# Nanobody substitutions against Shigella flexneri toxin YoeB

Target, YoeB: MKLIWSEESWDDYLYWQETDKRIVKKINELIKDTRRTPFEGKGKPEPLKHNLSGFWSRRITEEHRLVYAVTDDSLLIAACRYHY

Starting nanobody (VHH): EVQLVESGGGLVQPGGSLRLSCAASGFTISNFGMSWVRQAPGKGLEWIGRINRKGNTYYNPSLESLVTISRDNSKNTLYLQMNSLRAEDTATYYCARTILFNLEDGSRIYITVWGQGTTVTVSS

Structure prediction before any mutation:
Amino acid sequence: MKLIWSEESWDDYLYWQETDKRIVKKINELIKDTRRTPFEGKGKPEPLKHNLSGFWSRRITEEHRLVYAVTDDSLLIAACRYHY
Amino acid sequence: EVQLVESGGGLVQPGGSLRLSCAASGFTISNFGMSWVRQAPGKGLEWIGRINRKGNTYYNPSLESLVTISRDNSKNTLYLQMNSLRAEDTATYYCARTILFNLEDGSRIYITVWGQGTTVTVSS
Repeated sequence: MKLIWSEESWDDYLYWQETDKRIVKKINELIKDTRRTPFEGKGKPEPLKHNLSGFWSRRITEEHRLVYAVTDDSLLIAACRYHY
Repeated sequence: EVQLVESGGGLVQPGGSLRLSCAASGFTISNFGMSWVRQAPGKGLEWIGRINRKGNTYYNPSLESLVTISRDNSKNTLYLQMNSLRAEDTATYYCARTILFNLEDGSRIYITVWGQGTTVTVSS
């Protein structure tokens, strides 16, 4: 399964690499769990609606979410900073 | 609450110029990819261009010579400058917060927040 970052999510990930390694560790944990079980597990996965229909959200912190979609062969990471 | 509110639309003569503004609230625009899109009456959506987090701009090739996207981070505001306007530029113009994936078969742009829209009419 390929891991594909949006322009935004890669910038988010690099931001966390520079500012808070605990958040990076949480994001990595959530990605690992998502690859194992895409729609249930850590971070209270919830489907998004409207403009982001087809995407899901997992809680990184109260303020920040991992936003992603799953295709046949890929995990698309849309964002990992802020609340969508 | 997250909002995008466009302004600056109106009636303009052919050959004229117009600058649209988009005021953002509930989020900081410099932390996101931002786009302008438009919809002419009875037509589908047309992507105009995008400014990314680093300030790099990308445009629809058919419009590239006519438009410039910029932002003022101190005002949390996105701008679209349009020059040499033609009747076919008559449309409702929306700013949008977007996410871009560069996939093997092409780019995908997802709109996470829509603006309210502002109407531009190019007419004598």

Numbering is sequential along each chain and follows no antibody scheme. YoeB residues are marked "target", and all others belong to the nanobody. The structures are predictions, and every outcome is computed from them rather than measured.

The site combines an acidic helix (target E7, E8, D11 and D12), largely hydrophobic strands (target I4, W5, F55 and L76 to A78) and loops (target S6, N51, L52 and R81 to Y84). In the starting design, CDR1 lies against target Y82 and Y84, CDR2 arginines face the helix, and F101 in CDR3 covers the strands. Each mutant is made from and compared with the reference, meaning the best design so far.

1. F32W+R53E+T112Y is predicted to be severely damaging, so the starting design remains the reference. There, F32 rests on target Y82 and Y84, R53 forms a salt bridge with target D12, and T112 touches target L52 and Y84. The mutant cannot be placed reliably, leaving its contacts unknown. A glutamate facing the acidic helix and two bulkier side chains are all plausible causes.

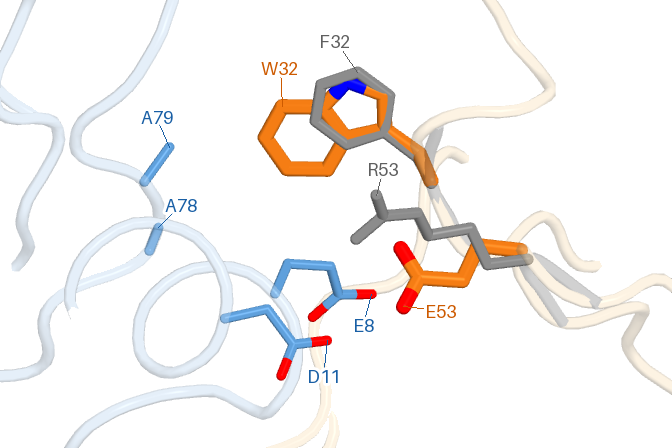
R53E and F32W near target E8, D11 and A78, with the old binder laid onto the new pose, old side chains in gray, new ones in orange and target residues in blue. The close-ups each come from a single predicted structure, whose polar contacts are dashed; a bond that most other predictions lack is treated as absent in the text.

2. T112M is predicted to be tolerated, with no gain, and is not kept. This CDR3 position gives up a backbone hydrogen bond to target N51 and packing against target L52 and Y84. Methionine reaches target F55 instead, which may offset the loss.

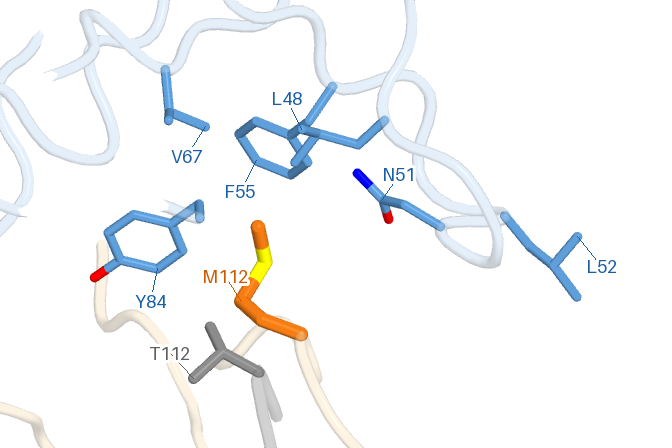
T112M with target N51, L52, F55 and Y84.

3. L103F is expected to enhance affinity and becomes the reference. Leucine at this CDR3 position touches only target I4, whereas phenylalanine also reaches target L76. The ring probably covers more of the hydrophobic strands, and the gain comes despite a lost salt bridge between E104 and target K2.

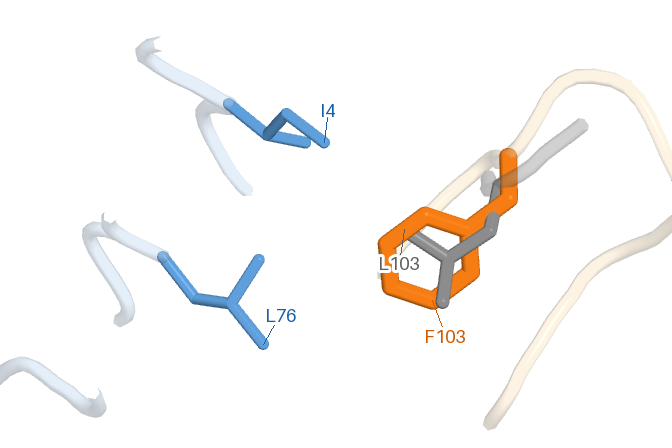
L103F with target I4 and L76.

4. N56I+F103L+S107T is expected to reduce affinity and is dropped. Positions 56 in CDR2 and 107 in CDR3 make no consistent contact before or after. The return to L103 removes the contact with target L76, making it the likeliest cause.

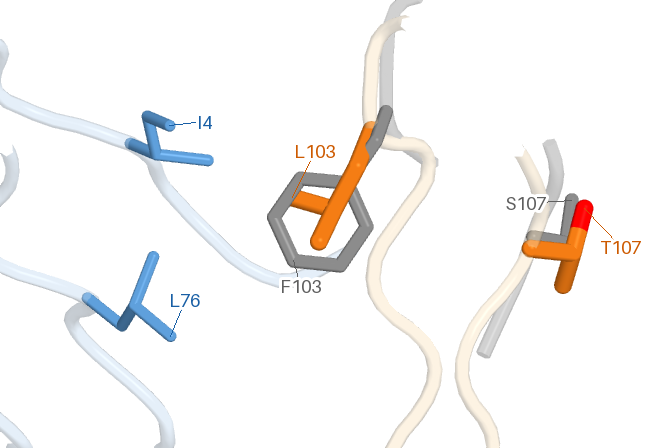
F103L and S107T with target I4 and L76.

5. G33S is predicted to be slightly advantageous and is carried forward. Glycine in CDR1 hardly reaches target E8, while serine sits against it and forms a hydrogen bond. A small hydroxyl side chain is a reasonable partner for this carboxylate.

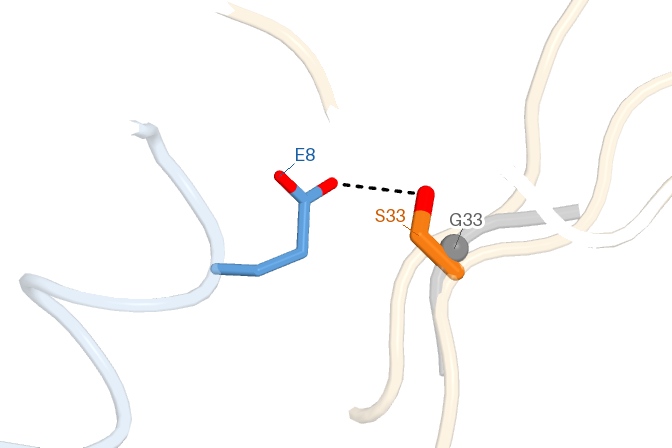
G33S with target E8.

6. R53Q leaves predicted affinity about unchanged, and R53 stays. Arginine pairs with target D12 but also lies near the positive charge of target R81. Glutamine hydrogen-bonds to both, so relief from repulsion may balance the lost salt bridge.

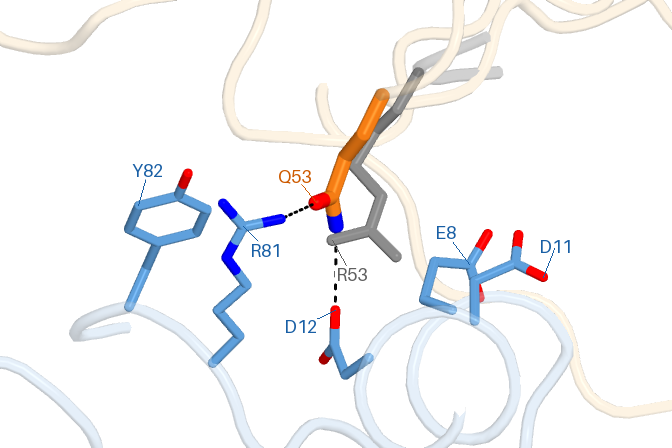
R53Q with target E8, D11, D12 and R81.

7. R50K+K54R+L100K is predicted to be advantageous, and all three substitutions enter the reference. In CDR2, K50 forms salt bridges with target E7 and E8, where R50 in the previous reference reaches only the first. Position 54 has no stable contact either way. In CDR3, K100 keeps leucine's packing and backbone hydrogen bonds and adds a salt bridge to target E7. Better charge pairing is a likely explanation, though this mutant does not separate the contributions.

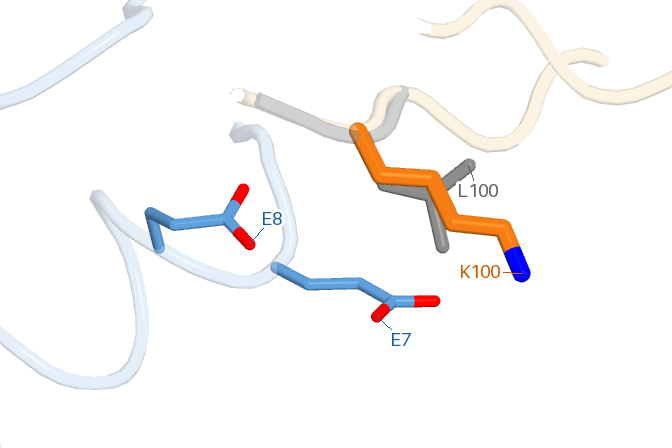
L100K with target E7 and E8.

8. S33G is predicted to be tolerated, and the reference keeps S33. The hydrogen bond and packing with target E8 disappear, while R53 moves its salt bridge from target D12 to target D11. Serine's small benefit may matter less now that K50 also engages target E8.

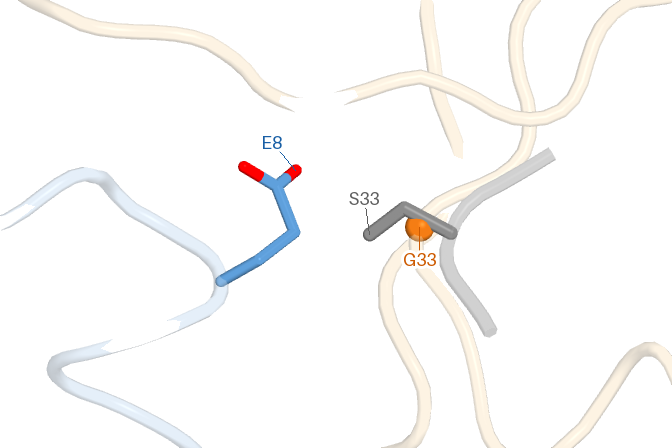
S33G with target E8.

9. S33G+K50R+K100L is expected to reduce affinity and is not adopted. R50 still pairs with target E7 and E8, but G33 loses the hydrogen bond to target E8 and L100 loses the salt bridge to target E7. Since S33G alone is neutral, the loss of one or both lysines is the more likely cause.

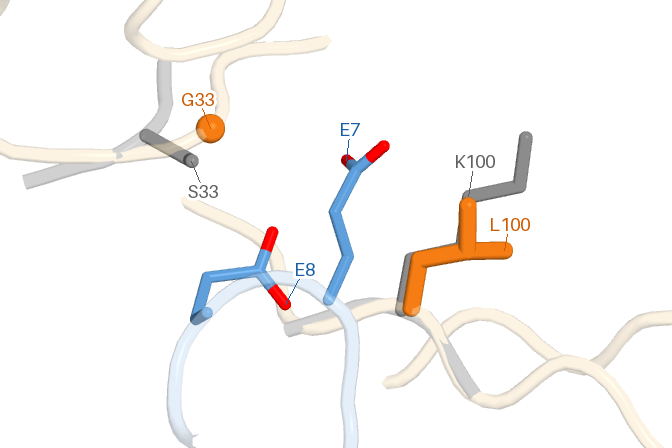
K100L and S33G with target E7 and E8.

10. N31W has little effect on predicted affinity, so the reference stands. Asparagine in CDR1 both hydrogen-bonds to target Y82 and lies against it. Tryptophan keeps only the packing, and F32 loses its contact with that tyrosine. Contact between the aromatic rings may compensate.

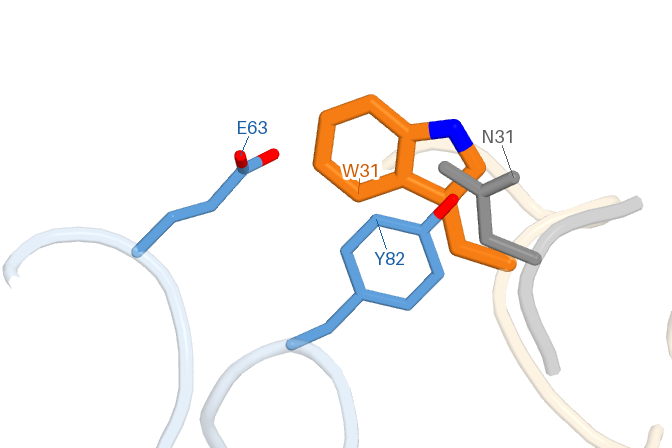
N31W with target E63 and Y82.

11. K100W is predicted to be strongly damaging and is discarded. Tryptophan retains the backbone hydrogen bonds and lies against target E7 and E8. However, its position loses the salt bridge to target E7, and K50 loses its own to target E8. A bulky neutral ring seems to disrupt charge pairing at the helix.

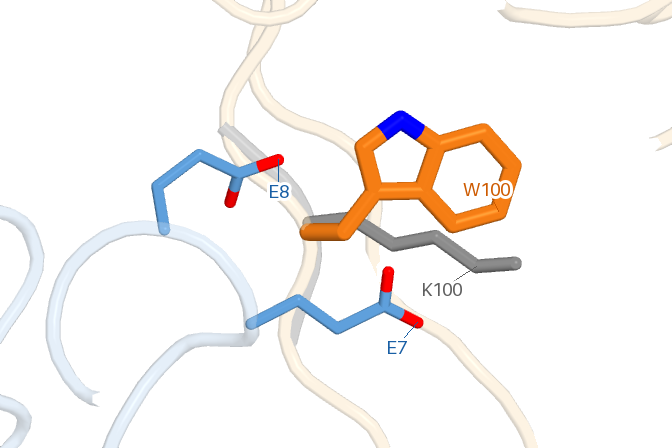
K100W with target E7 and E8.

12. With N31L, affinity is expected to be reduced, and N31 stays. As with tryptophan, packing against target Y82 survives while the hydrogen bond and the neighbouring F32 contact go. The contacts do not explain the different outcomes, though an aliphatic side chain may compensate less well than a ring.

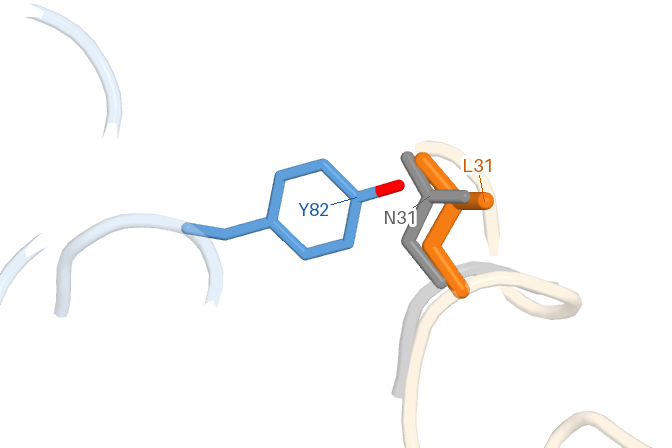
N31L with target Y82.

13. N31V+K100T+V113H is predicted to be damaging and is dropped. V31 loses the hydrogen bond to target Y82, and T100 loses the salt bridge to target E7. Position 113 in CDR3 only grazes target N51 in either form. I99 and T112 also come away from target Y84, so no single cause can be assigned.

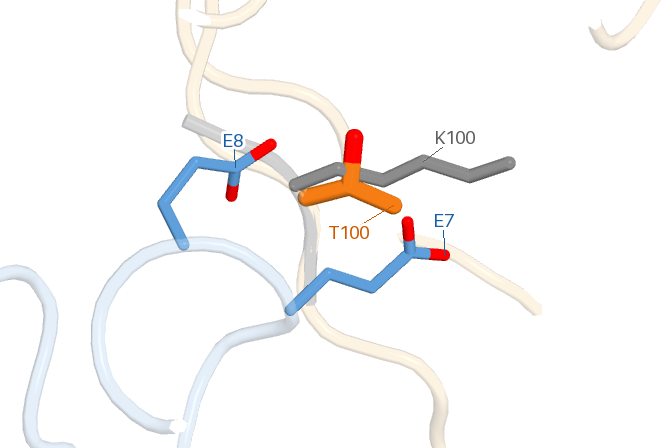
K100T with target E7 and E8.

14. N102E is predicted to be tolerated but is not kept. In CDR3, a hydrogen bond to target E7 gives way to a close approach of like charges, and K100 loses its salt bridge to the same residue. These changes look unfavorable and do not account for the neutral result.

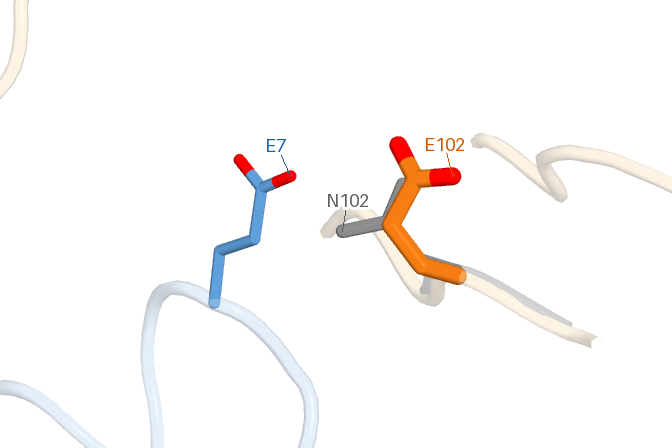
N102E with target E7.

15. N102Y is expected to reduce affinity slightly, leaving the reference unchanged. Tyrosine keeps a hydrogen bond to target E7 and adds packing, but K100 loses both its packing and its salt bridge there. The ring may be crowding the lysine out.

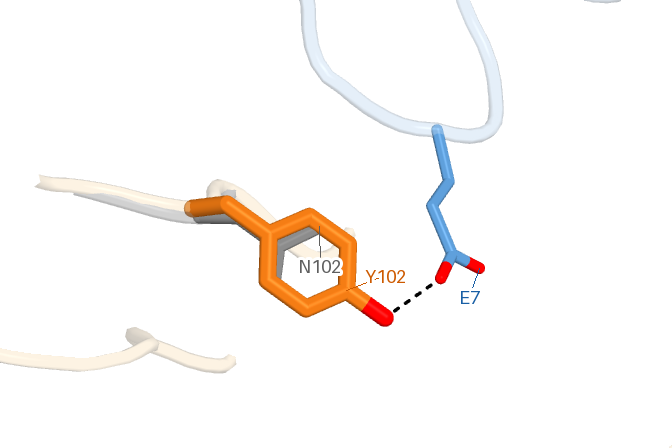
N102Y with target E7.

16. T98K+F101L+I111L, all in CDR3, is expected to reduce affinity greatly and is discarded. F101 spans target I4, W5, S6, F55, L76, I77 and A78, whereas leucine reaches only target S6 and A78. Position 98 loses a marginal contact with target E8, and position 111 goes from grazing target N51 to resting on target L52, F55 and Y84. The nanobody also shifts, breaking CDR1 hydrogen bonds. Loss of the F101 anchor is a plausible cause, but it is not isolated.

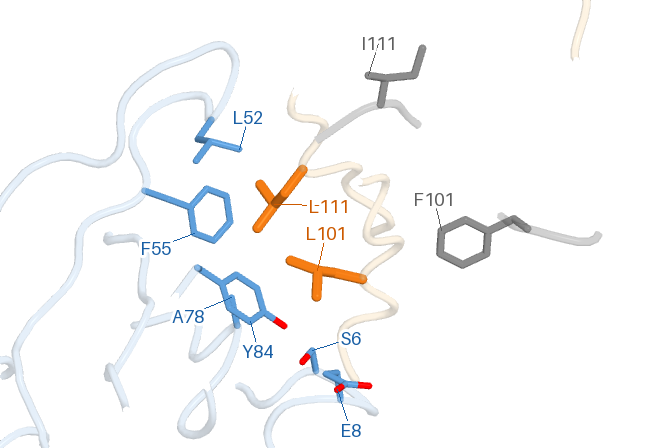
F101L and I111L with target S6, L52, F55, A78 and Y84, the old binder laid onto the new pose.

17. N31F is predicted to be tolerated, without replacing the reference. Phenylalanine gives up the hydrogen bond to target Y82 but stays against it. Taken with tryptophan and leucine, this suggests that an aromatic ring can stand in for asparagine, while hydrophobicity alone is not enough.

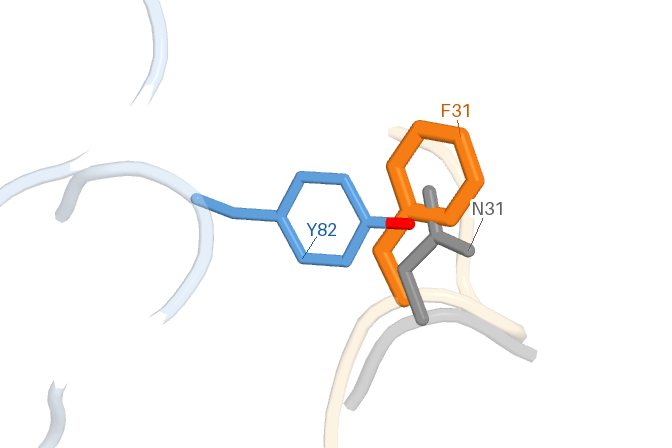
N31F with target Y82.

18. K100L is predicted to be damaging, so K100 stays. Leucine preserves the backbone hydrogen bonds and the packing but cannot form the salt bridge to target E7. This single substitution shows that lysine contributes to the predicted affinity. Because N102E loses the same bridge without penalty, positive charge near the helix may matter more than that particular pairing.

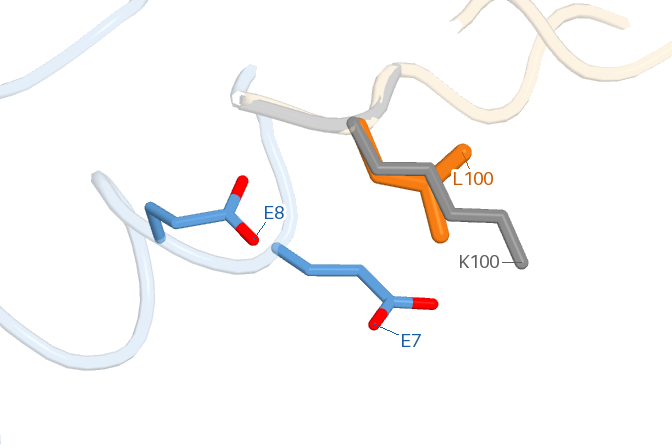
K100L with target E7 and E8.

The best design overall is mutant 7, which carries G33S+R50K+K54R+L100K+L103F. It is predicted to bind far better than the starting design, and its interface is modelled with confidence.

Final nanobody: EVQLVESGGGLVQPGGSLRLSCAASGFTISNFSMSWVRQAPGKGLEWIGKINRRGNTYYNPSLESLVTISRDNSKNTLYLQMNSLRAEDTATYYCARTIKFNFEDGSRIYITVWGQGTTVTVSS

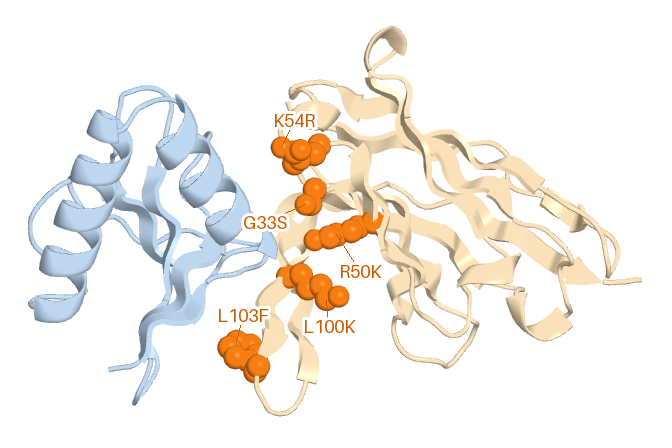
The final complex, with the target in pale blue, the nanobody in pale orange and side chains that differ from the start as orange spheres.

Against YoeB, the predictions favor aromatic side chains on the hydrophobic strands and positive charge at the acidic helix. F101 makes the broadest contact, F103 improves on leucine at target I4 and L76, and Y110 lies on target F55. At target E7 and E8, position 100 supplies backbone hydrogen bonds and does better as lysine than as leucine or tryptophan. K50 pairs with the same glutamates, though its advantage over arginine is not isolated, and S33 adds at most a little.

Around this core, I99, F32 and T112 contact target Y84, and the predictions favor asparagine or an aromatic residue at position 31 beside target Y82. They accept Q53, E102 and M112 without gain. They argue against leucine at 31, neutral hydrophobic residues at 100 and, mildly, tyrosine at 102. Shrinking F101 or making position 53 acidic also looks risky, although that evidence comes only from combined substitutions.